# Designing a nanobody against a DUF721 domain-containing protein

Target: MTSALDGVLARVEPKTPLARLQRVWPGVVGPVLTPHATPTAMSGDGVVTVTCDAAVWAQEMDLLAYELIDRLNAELGPGTVRELRCRATDSAAWARQRRPRRKTERK

Starting nanobody, numbered sequentially along its chain: EVQLVESGGGLVQAGGFLRLSCELRGSVTRPGMTAWFRQAPGKEREFVAGMLPAGIALEFVKGRFTISRDNAKSTVYLQMSSLKPEDTAIYFCAREKTAYYSPEPEDFGYWGRGTQVTVSS

Folding the sequences together gives this model.
Amino acid sequence: MTSALDGVLARVEPKTPLARLQRVWPGVVGPVLTPHATPTAMSGDGVVTVTCDAAVWAQEMDLLAYELIDRLNAELGPGTVRELRCRATDSAAWARQRRPRRKTERK
Amino acid sequence: EVQLVESGGGLVQAGGFLRLSCELRGSVTRPGMTAWFRQAPGKEREFVAGMLPAGIALEFVKGRFTISRDNAKSTVYLQMSSLKPEDTAIYFCAREKTAYYSPEPEDFGYWGRGTQVTVSS
């Protein structure tokens, strides 16, 4: 029985860089953006993938990106986040980008 | 250096319509939300609607007030419909100094003088 260690391991402290970022994210981006923009991946060199529920939310994030990086690094330490890559989960736009024909052959 | 100039307020009968305008004058150096707030006598300022830089509209008076923008004129509009006496207030245009996209009045650094809207029964 590992009761004491189980209690320690059940702490909610984030253990990965992405988990640390996700914990501070709502306070940094605020209540308007939080429901529409989720950090879903983070590279070792500080590139964060932000998944947005629509392209226009990704555009709002892109316009705010420098301000957000500064706020995130104030919470996480200097140089932690280098770039936010904002992308939308728009399946229609994704499907159109995968079309095999060149534009000059469309009629 | 940013100035906000409201216009379009006035007296209107219940059920009526008004269109408020907010012209942003001066150098806009940072992206930020431009918003409408209102303040009735004895009450605190409350968020009515906001326009985010890429064009998302936040509209808190559901179904009756719509925010829009004309970038060529640096102007944000509040279309008010089905007006009620309870909508009587001074309407203020406000702009964030530093973008946070917050509906809280303390997060706005630039404010217009306000325009009075009075809705009679």
């Amino acid at each position: 029985m590992t009761s004491a260690l189980d209690g320690v391991l059940a702490r909610v402290e984030p253990k990965t860089p992405l988990a640390r970022l996700q914990r501070v994210w709502p306070g940094v981006v605020g209540p308007v953006l939080t429901p529409h923009a989720t950090p879903t991946a983070m590279s070792g060199d500080g590139v964060v993938t932000v998944t947005c529920d629509a392209a226009v939310w990704a555009q709002e994030m892109d316009l705010l990106a420098y301000e957000l990086i500064d706020r995130l690094n104030a919470e996480l330490g200097p140089g932690t986040v280098r770039e936010l890559r904002c992308r939308a989960t728009d399946s229609a736009a994704w499907a159109r980008q995968r079309r095999p024909r060149r534009k000059t052959e469309r009629k | 250096e940013v100035q906000l100039v409201e216009s379009g307020g006035g007296l209107v009968q219940a059920g009526g319509f008004l269109r408020l305008s907010c012209e942003l004058r001066g150098s806009v150096t940072r992206p930020g939300m431009t918003a409408w707030f209102r303040q009735a006598p004895g009450k605190e300022r409350e968020f009515v609607a906001g326009m985010l830089p890429a064009g998302i509209a936040l509209e808190f008076v559901k179904g009756r007030f719509t925010i829009s923008r004309d970038n060529a004129k640096s102007t944000v509009y509040l279309q008010m419909s089905s007006l009620k006496p309870e909508d009587t207030a001074i309407y203020f245009c406000a702009r964030e100094k530093t973008a946070y996209y917050s509906p809280e009045p303390e997060d706005f650094g630039y404010w217009g003088r306000g325009t009075q809207v009075t809705v009679s029964s």

All structures and effects on binding described here are computer predictions, not measurements.

## L52->Q

What happens when glutamine replaces the binder's L52, in CDR2? Predicted affinity falls sharply. The parent's leucine rests against W57 and E60 on a target helix, whereas the variant cannot be placed reliably. A polar amide is probably a poor substitute for a hydrocarbon beside the tryptophan ring.

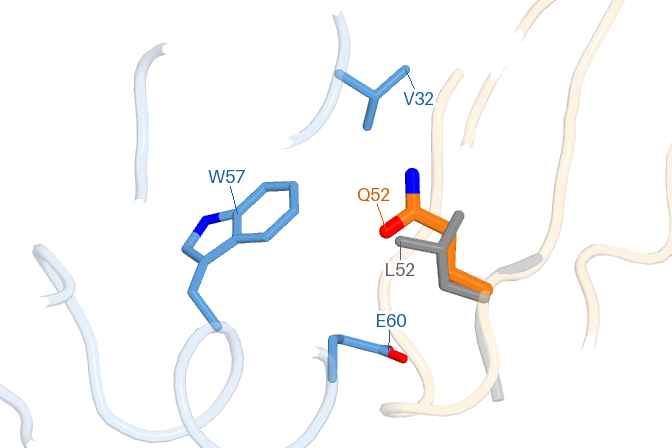
L52->Q overlaid on the parent's pose near target V32, W57 and E60, with the old side chain gray, the new one orange and target residues blue. In every panel, a dashed line is a polar contact in that particular model; the description keeps to bonds found in a majority of the models.

## R30->S/P31->R/L58->E/Y100->I

How does the binder respond to these changes across its CDRs? The result is a large predicted loss, with no dependable binding arrangement. In the parent, R30 forms a salt bridge with target E67, P31 grazes target L63, and L58 touches target V32. Binder Y100 lies against target G30 and R71 and hydrogen-bonds to the backbone of G27. Losing the charge pair or putting an acid beside valine could hurt, but the effects cannot be separated.

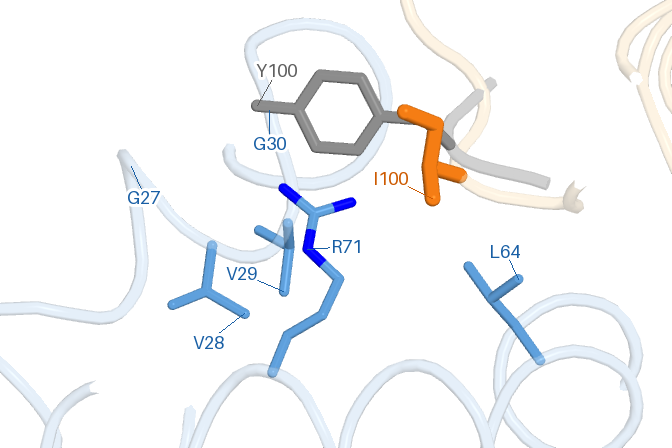
Y100->I beside target G27 to G30, L64 and R71.

## A54->K/G55->H/L58->I/Y100->Q

What if CDR2 gains bulk while CDR3 trades a tyrosine for glutamine? Computed binding goes down steeply. Binder K54 keeps alanine's contacts and reaches target L63, while I58 adds target W57. However, binder G55's backbone hydrogen bond to target E60 disappears, and Q100 only skims the surface. Backbone bonds from binder I56 to target E60 and binder A99 to target R71 also go, as does R30's salt bridge. These polar losses may outweigh the added packing.

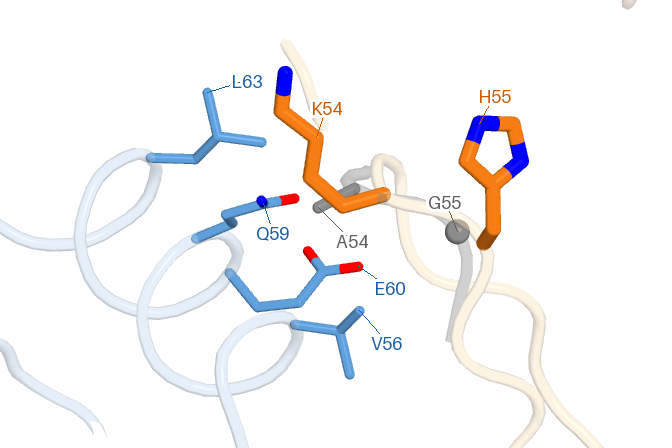
A54->K and G55->H with target V56, Q59, E60 and L63.

## L52->K/G55->S/Y101->D/P103->A

How do new charges at binder positions 52 and 101 fare alongside smaller changes at 55 and 103? The modelled interaction gets much weaker, and its geometry is uncertain. The parent's Y101 lies against target L33, E60 and L64 and hydrogen-bonds to the E60 backbone, while P103 meets target V32. Aspartate would bring negative charge near leucines and a glutamate, a plausible liability, though L52 is lost here too.

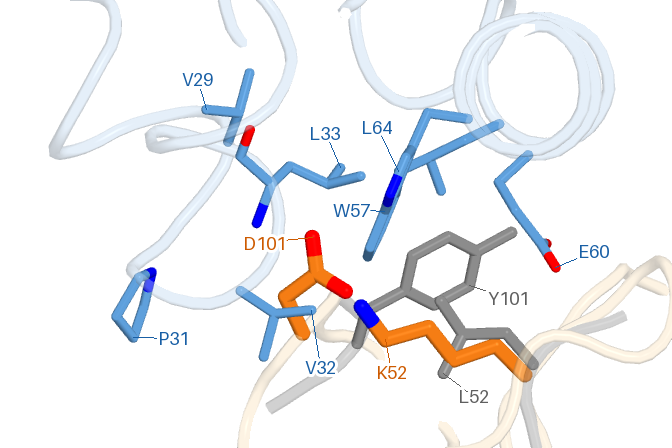
Y101->D and L52->K overlaid on the parent's pose, with target residues including L33, W57, E60 and L64.

## I56->L

Does swapping the binder's I56 for its isomer leucine matter? This CDR2 change is expected to reduce affinity. Both residues sit against target V56, W57 and E60 and make a backbone hydrogen bond to E60, so the contacts do not explain the difference.

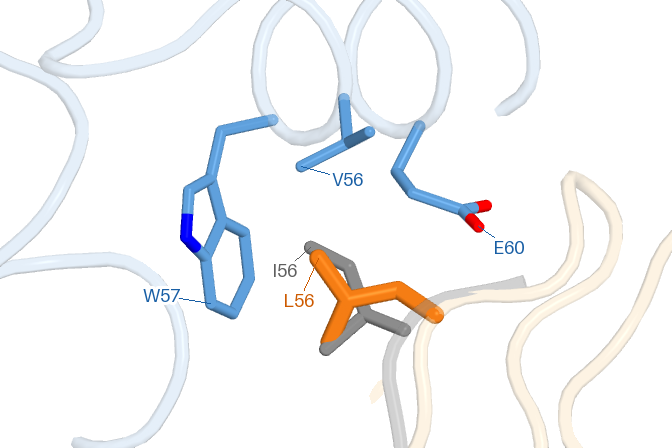
I56->L against target V56, W57 and E60.

## R30->H/L52->G/T98->K/Y100->F

What follows when binder position 52 loses its side chain while CDR1 and CDR3 also change? Predicted affinity falls, and the binder settles in a different position. Its F100 nestles among target V29, L33, L64, E67, L68 and R71, and K98 makes a backbone hydrogen bond to target R71. But H30 touches target E67 without a salt bridge, G52 no longer reaches target W57, and binder A99 and Y101 lose their hydrogen bonds. The phenylalanine's broad contact apparently does not make up for the rest.

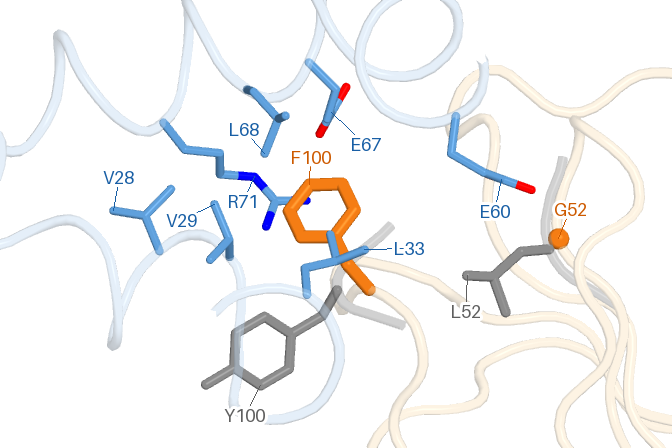
Y100->F and L52->G, with the parent overlaid on the new pose, near target V29, L33, E60, L68 and R71.

## A99->V

What does a larger hydrophobic residue do at binder position 99, in CDR3? It brings a predicted loss. Valine keeps the backbone hydrogen bond to target R71 and adds contact with target L64, E67 and L68. Meanwhile, binder Y101 loses both its packing and its hydrogen bond at target E60, suggesting that the extra bulk disturbs the loop.

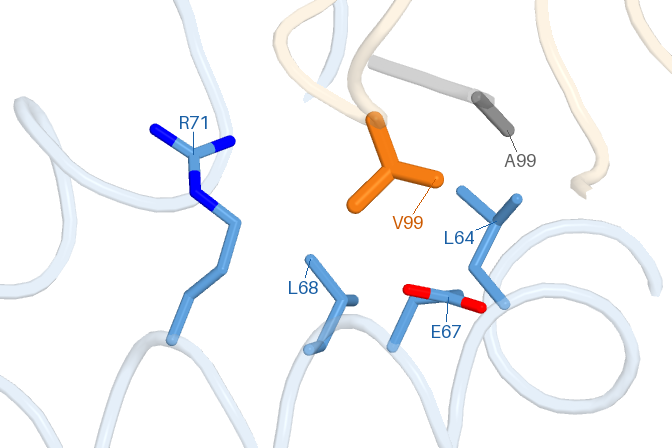
A99->V among target L64, E67, L68 and R71.

## Y100->S

What happens when the binder's Y100 shrinks to serine? Computed binding goes up, and this variant becomes the parent. Serine gives up the hydrogen bond to target G27 and the packing against G30 and R71, merely brushing V29, L64 and R71. These lighter contacts do not account for the gain, although a small residue might let this version of CDR3 settle more easily.

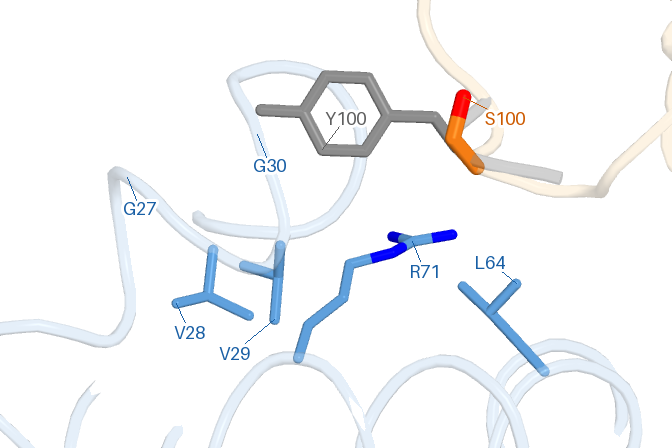
Y100->S near target G27 to G30, L64 and R71.

## L52->H

How does histidine compare with the binder's L52? It is expected to reduce affinity greatly. Leucine's contacts with target W57 and E60 give way to a complex too uncertain to interpret. The ring's polarity or its flat shape may be ill suited to this spot.

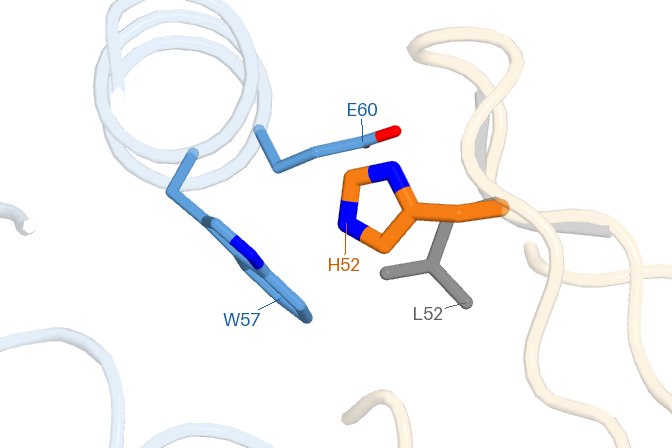
L52->H overlaid on the parent's pose beside target W57 and E60.

## L52->F

And what of a nonpolar ring at the same binder position? The predicted loss is again large. Phenylalanine retains contact with target W57 and E60 and even adds V32, so the contacts offer no clear cause. Hydrophobicity alone seems insufficient, and leucine's shape may matter.

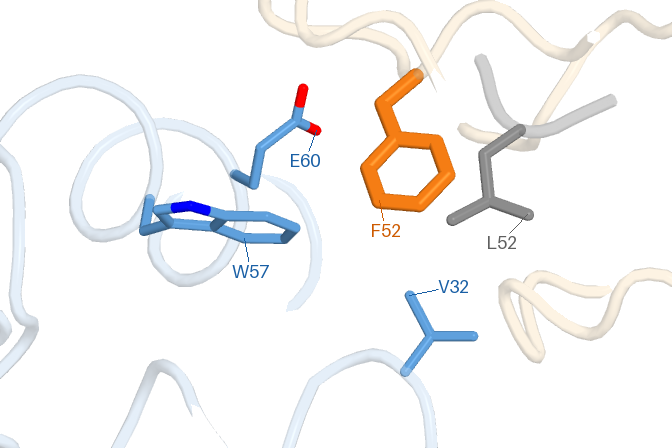
L52->F with target V32, W57 and E60.

## L52->A

What if the binder's L52 is trimmed to alanine? The modelled interaction weakens markedly, leaving no trustworthy placement. A methyl group is probably too short to cover target W57 and E60 as leucine does. Taken together, the substitutions suggest that this site selects for size, shape and nonpolar character.

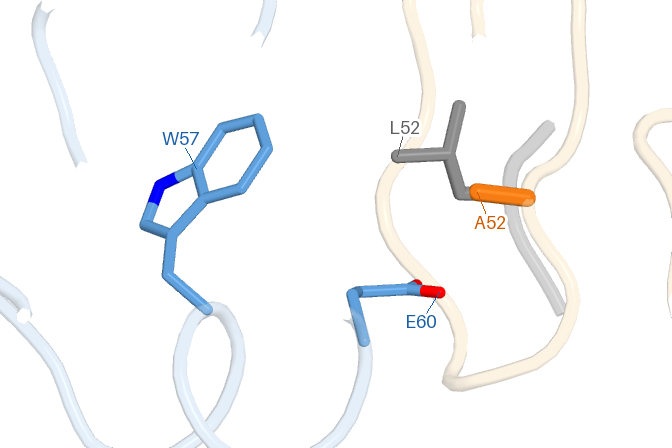
L52->A beside target W57 and E60.

## T34->M

What does methionine do in place of the binder's T34, in CDR1? Predicted affinity rises, and M34 joins S100 in the parent. Neither threonine nor methionine touches the target consistently, so any benefit is presumably indirect, perhaps through support of the binding loops.

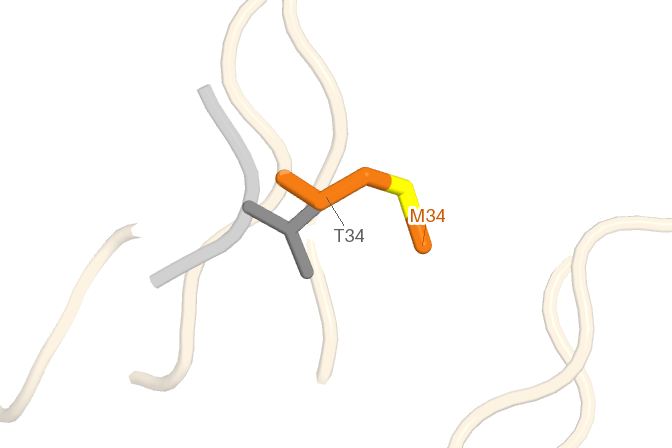
T34->M, with no target residue near enough to draw.

## G32->R/E96->A/S100->Y/P103->F

What comes of restoring the binder's Y100 together with new residues at 32, 96 and 103? The combination is expected to enhance affinity, and all of it is carried forward. Where glycine made no lasting contact, binder R32 forms a salt bridge with target E67. Y100 now lies along target G27, G30 and P31, and F103 covers target P31 as well as the V32 that proline touched. Binder position 96 stays out of contact.

Binder M33 and L52 also reach target V32, although contacts with target L63 and binder G55's hydrogen bond to target E60 are lost. Charge pairing and better coverage of the target's nonpolar loop are plausible reasons for the gain, but no single change can be credited.

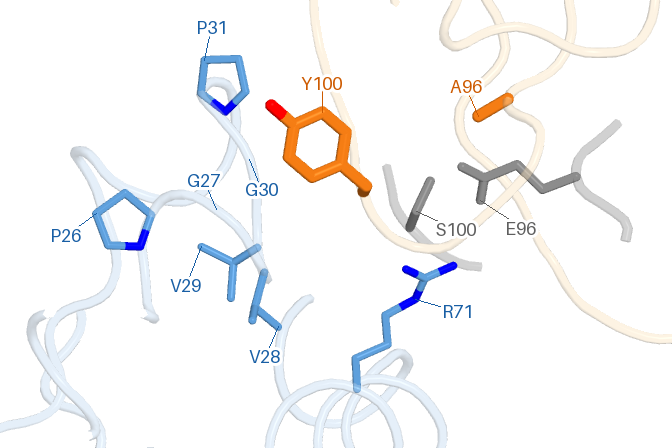
S100->Y and E96->A, shown with target P26 to P31 and R71.

## R32->N/A99->F/Y101->L/S102->L

How does a more hydrophobic CDR3 fare alongside asparagine at binder position 32? Computed binding drops a long way, and the binder moves on the target. N32 loses the salt bridge to target E67, and F99 keeps target L64 but loses alanine's backbone hydrogen bond, which in this parent goes to E67. Binder Y101 touches target V32 and L64 and bonds backbone to backbone with V32, whereas L101 meets V29 instead. Binder L102 loses serine's contact with target P31. The added hydrophobicity seems unable to replace these specific interactions.

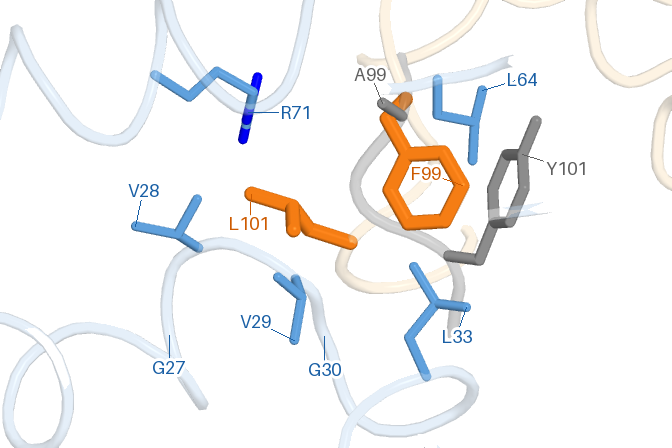
Y101->L and A99->F near target residues including V29, L33, L64 and R71.

## Y100->W

What does a larger ring do at binder position 100? Predicted affinity declines. Tyrosine lies along target G27, G30 and P31, while tryptophan hydrogen-bonds to the G27 backbone and extends to V28, V29 and R71. Yet binder M33 and L58 lose target V32, and binder A99 loses its packing against target E67. The ring may gain its contacts at the expense of the surrounding fit.

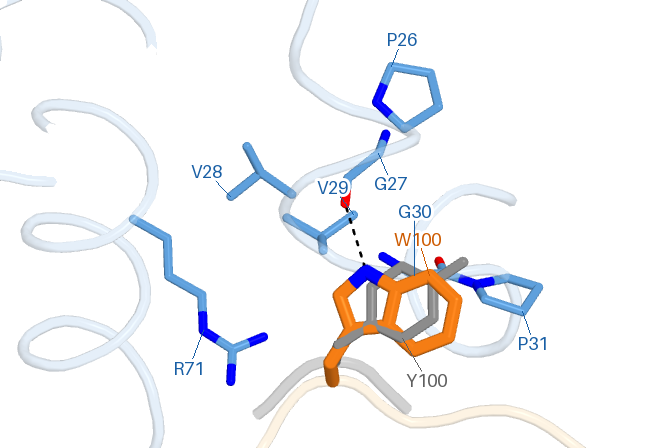
Y100->W alongside target P26 to P31 and R71.

## I56->P

How does proline compare with the binder's I56? Predicted affinity is essentially unchanged, and the parent keeps isoleucine. Proline preserves contact with target V56 and W57, though binder P53 loses target E60. Proline cannot donate a backbone hydrogen bond, but I56 no longer makes one to E60 in this parent, which may explain the tolerance.

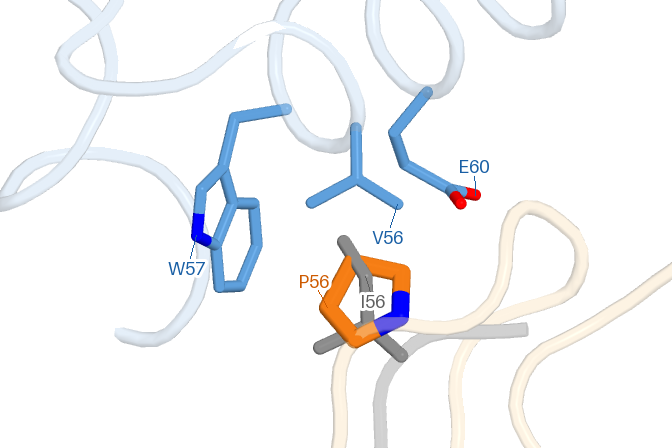
I56->P against target V56, W57 and E60.

## What the predictions favor

The best design carries G32->R/T34->M/E96->A/P103->F, with position 100 back at tyrosine. Its interface is modelled with confidence, and its predicted binding is far stronger than that of the starting nanobody.

Final sequence: EVQLVESGGGLVQAGGFLRLSCELRGSVTRPRMMAWFRQAPGKEREFVAGMLPAGIALEFVKGRFTISRDNAKSTVYLQMSSLKPEDTAIYFCARAKTAYYSFEPEDFGYWGRGTQVTVSS

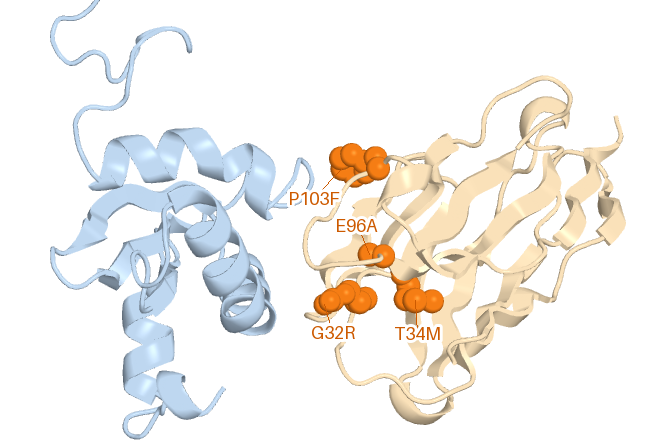
The final complex, with the target pale blue, the binder pale orange and side chains that differ from the start as orange spheres.

The clearest predicted preference is for leucine at binder position 52, against target V32, W57 and E60. Nearby, binder A54 bonds through its backbone to target E60, and isoleucine or proline at 56 covers target V56 and W57. Binder R30 and R32 offer positive charge to target E67, while a small A99 supplies a backbone hydrogen bond.

The target's loop appears to suit nonpolar and aromatic partners: binder M33, L58, Y101 and F103 gather around target V32, and Y100 and F103 cover target P31. The support for these residues and the arginines comes from contacts and combined changes, and the preference at 100 may depend on its neighbors. Away from the interface, methionine is favored at binder position 34.

The predictions argue against replacing L52, and against leucine at 56, added bulk at 99 and tryptophan at 100. Extra contacts at one position are a poor guide when they cost hydrogen bonds or packing elsewhere.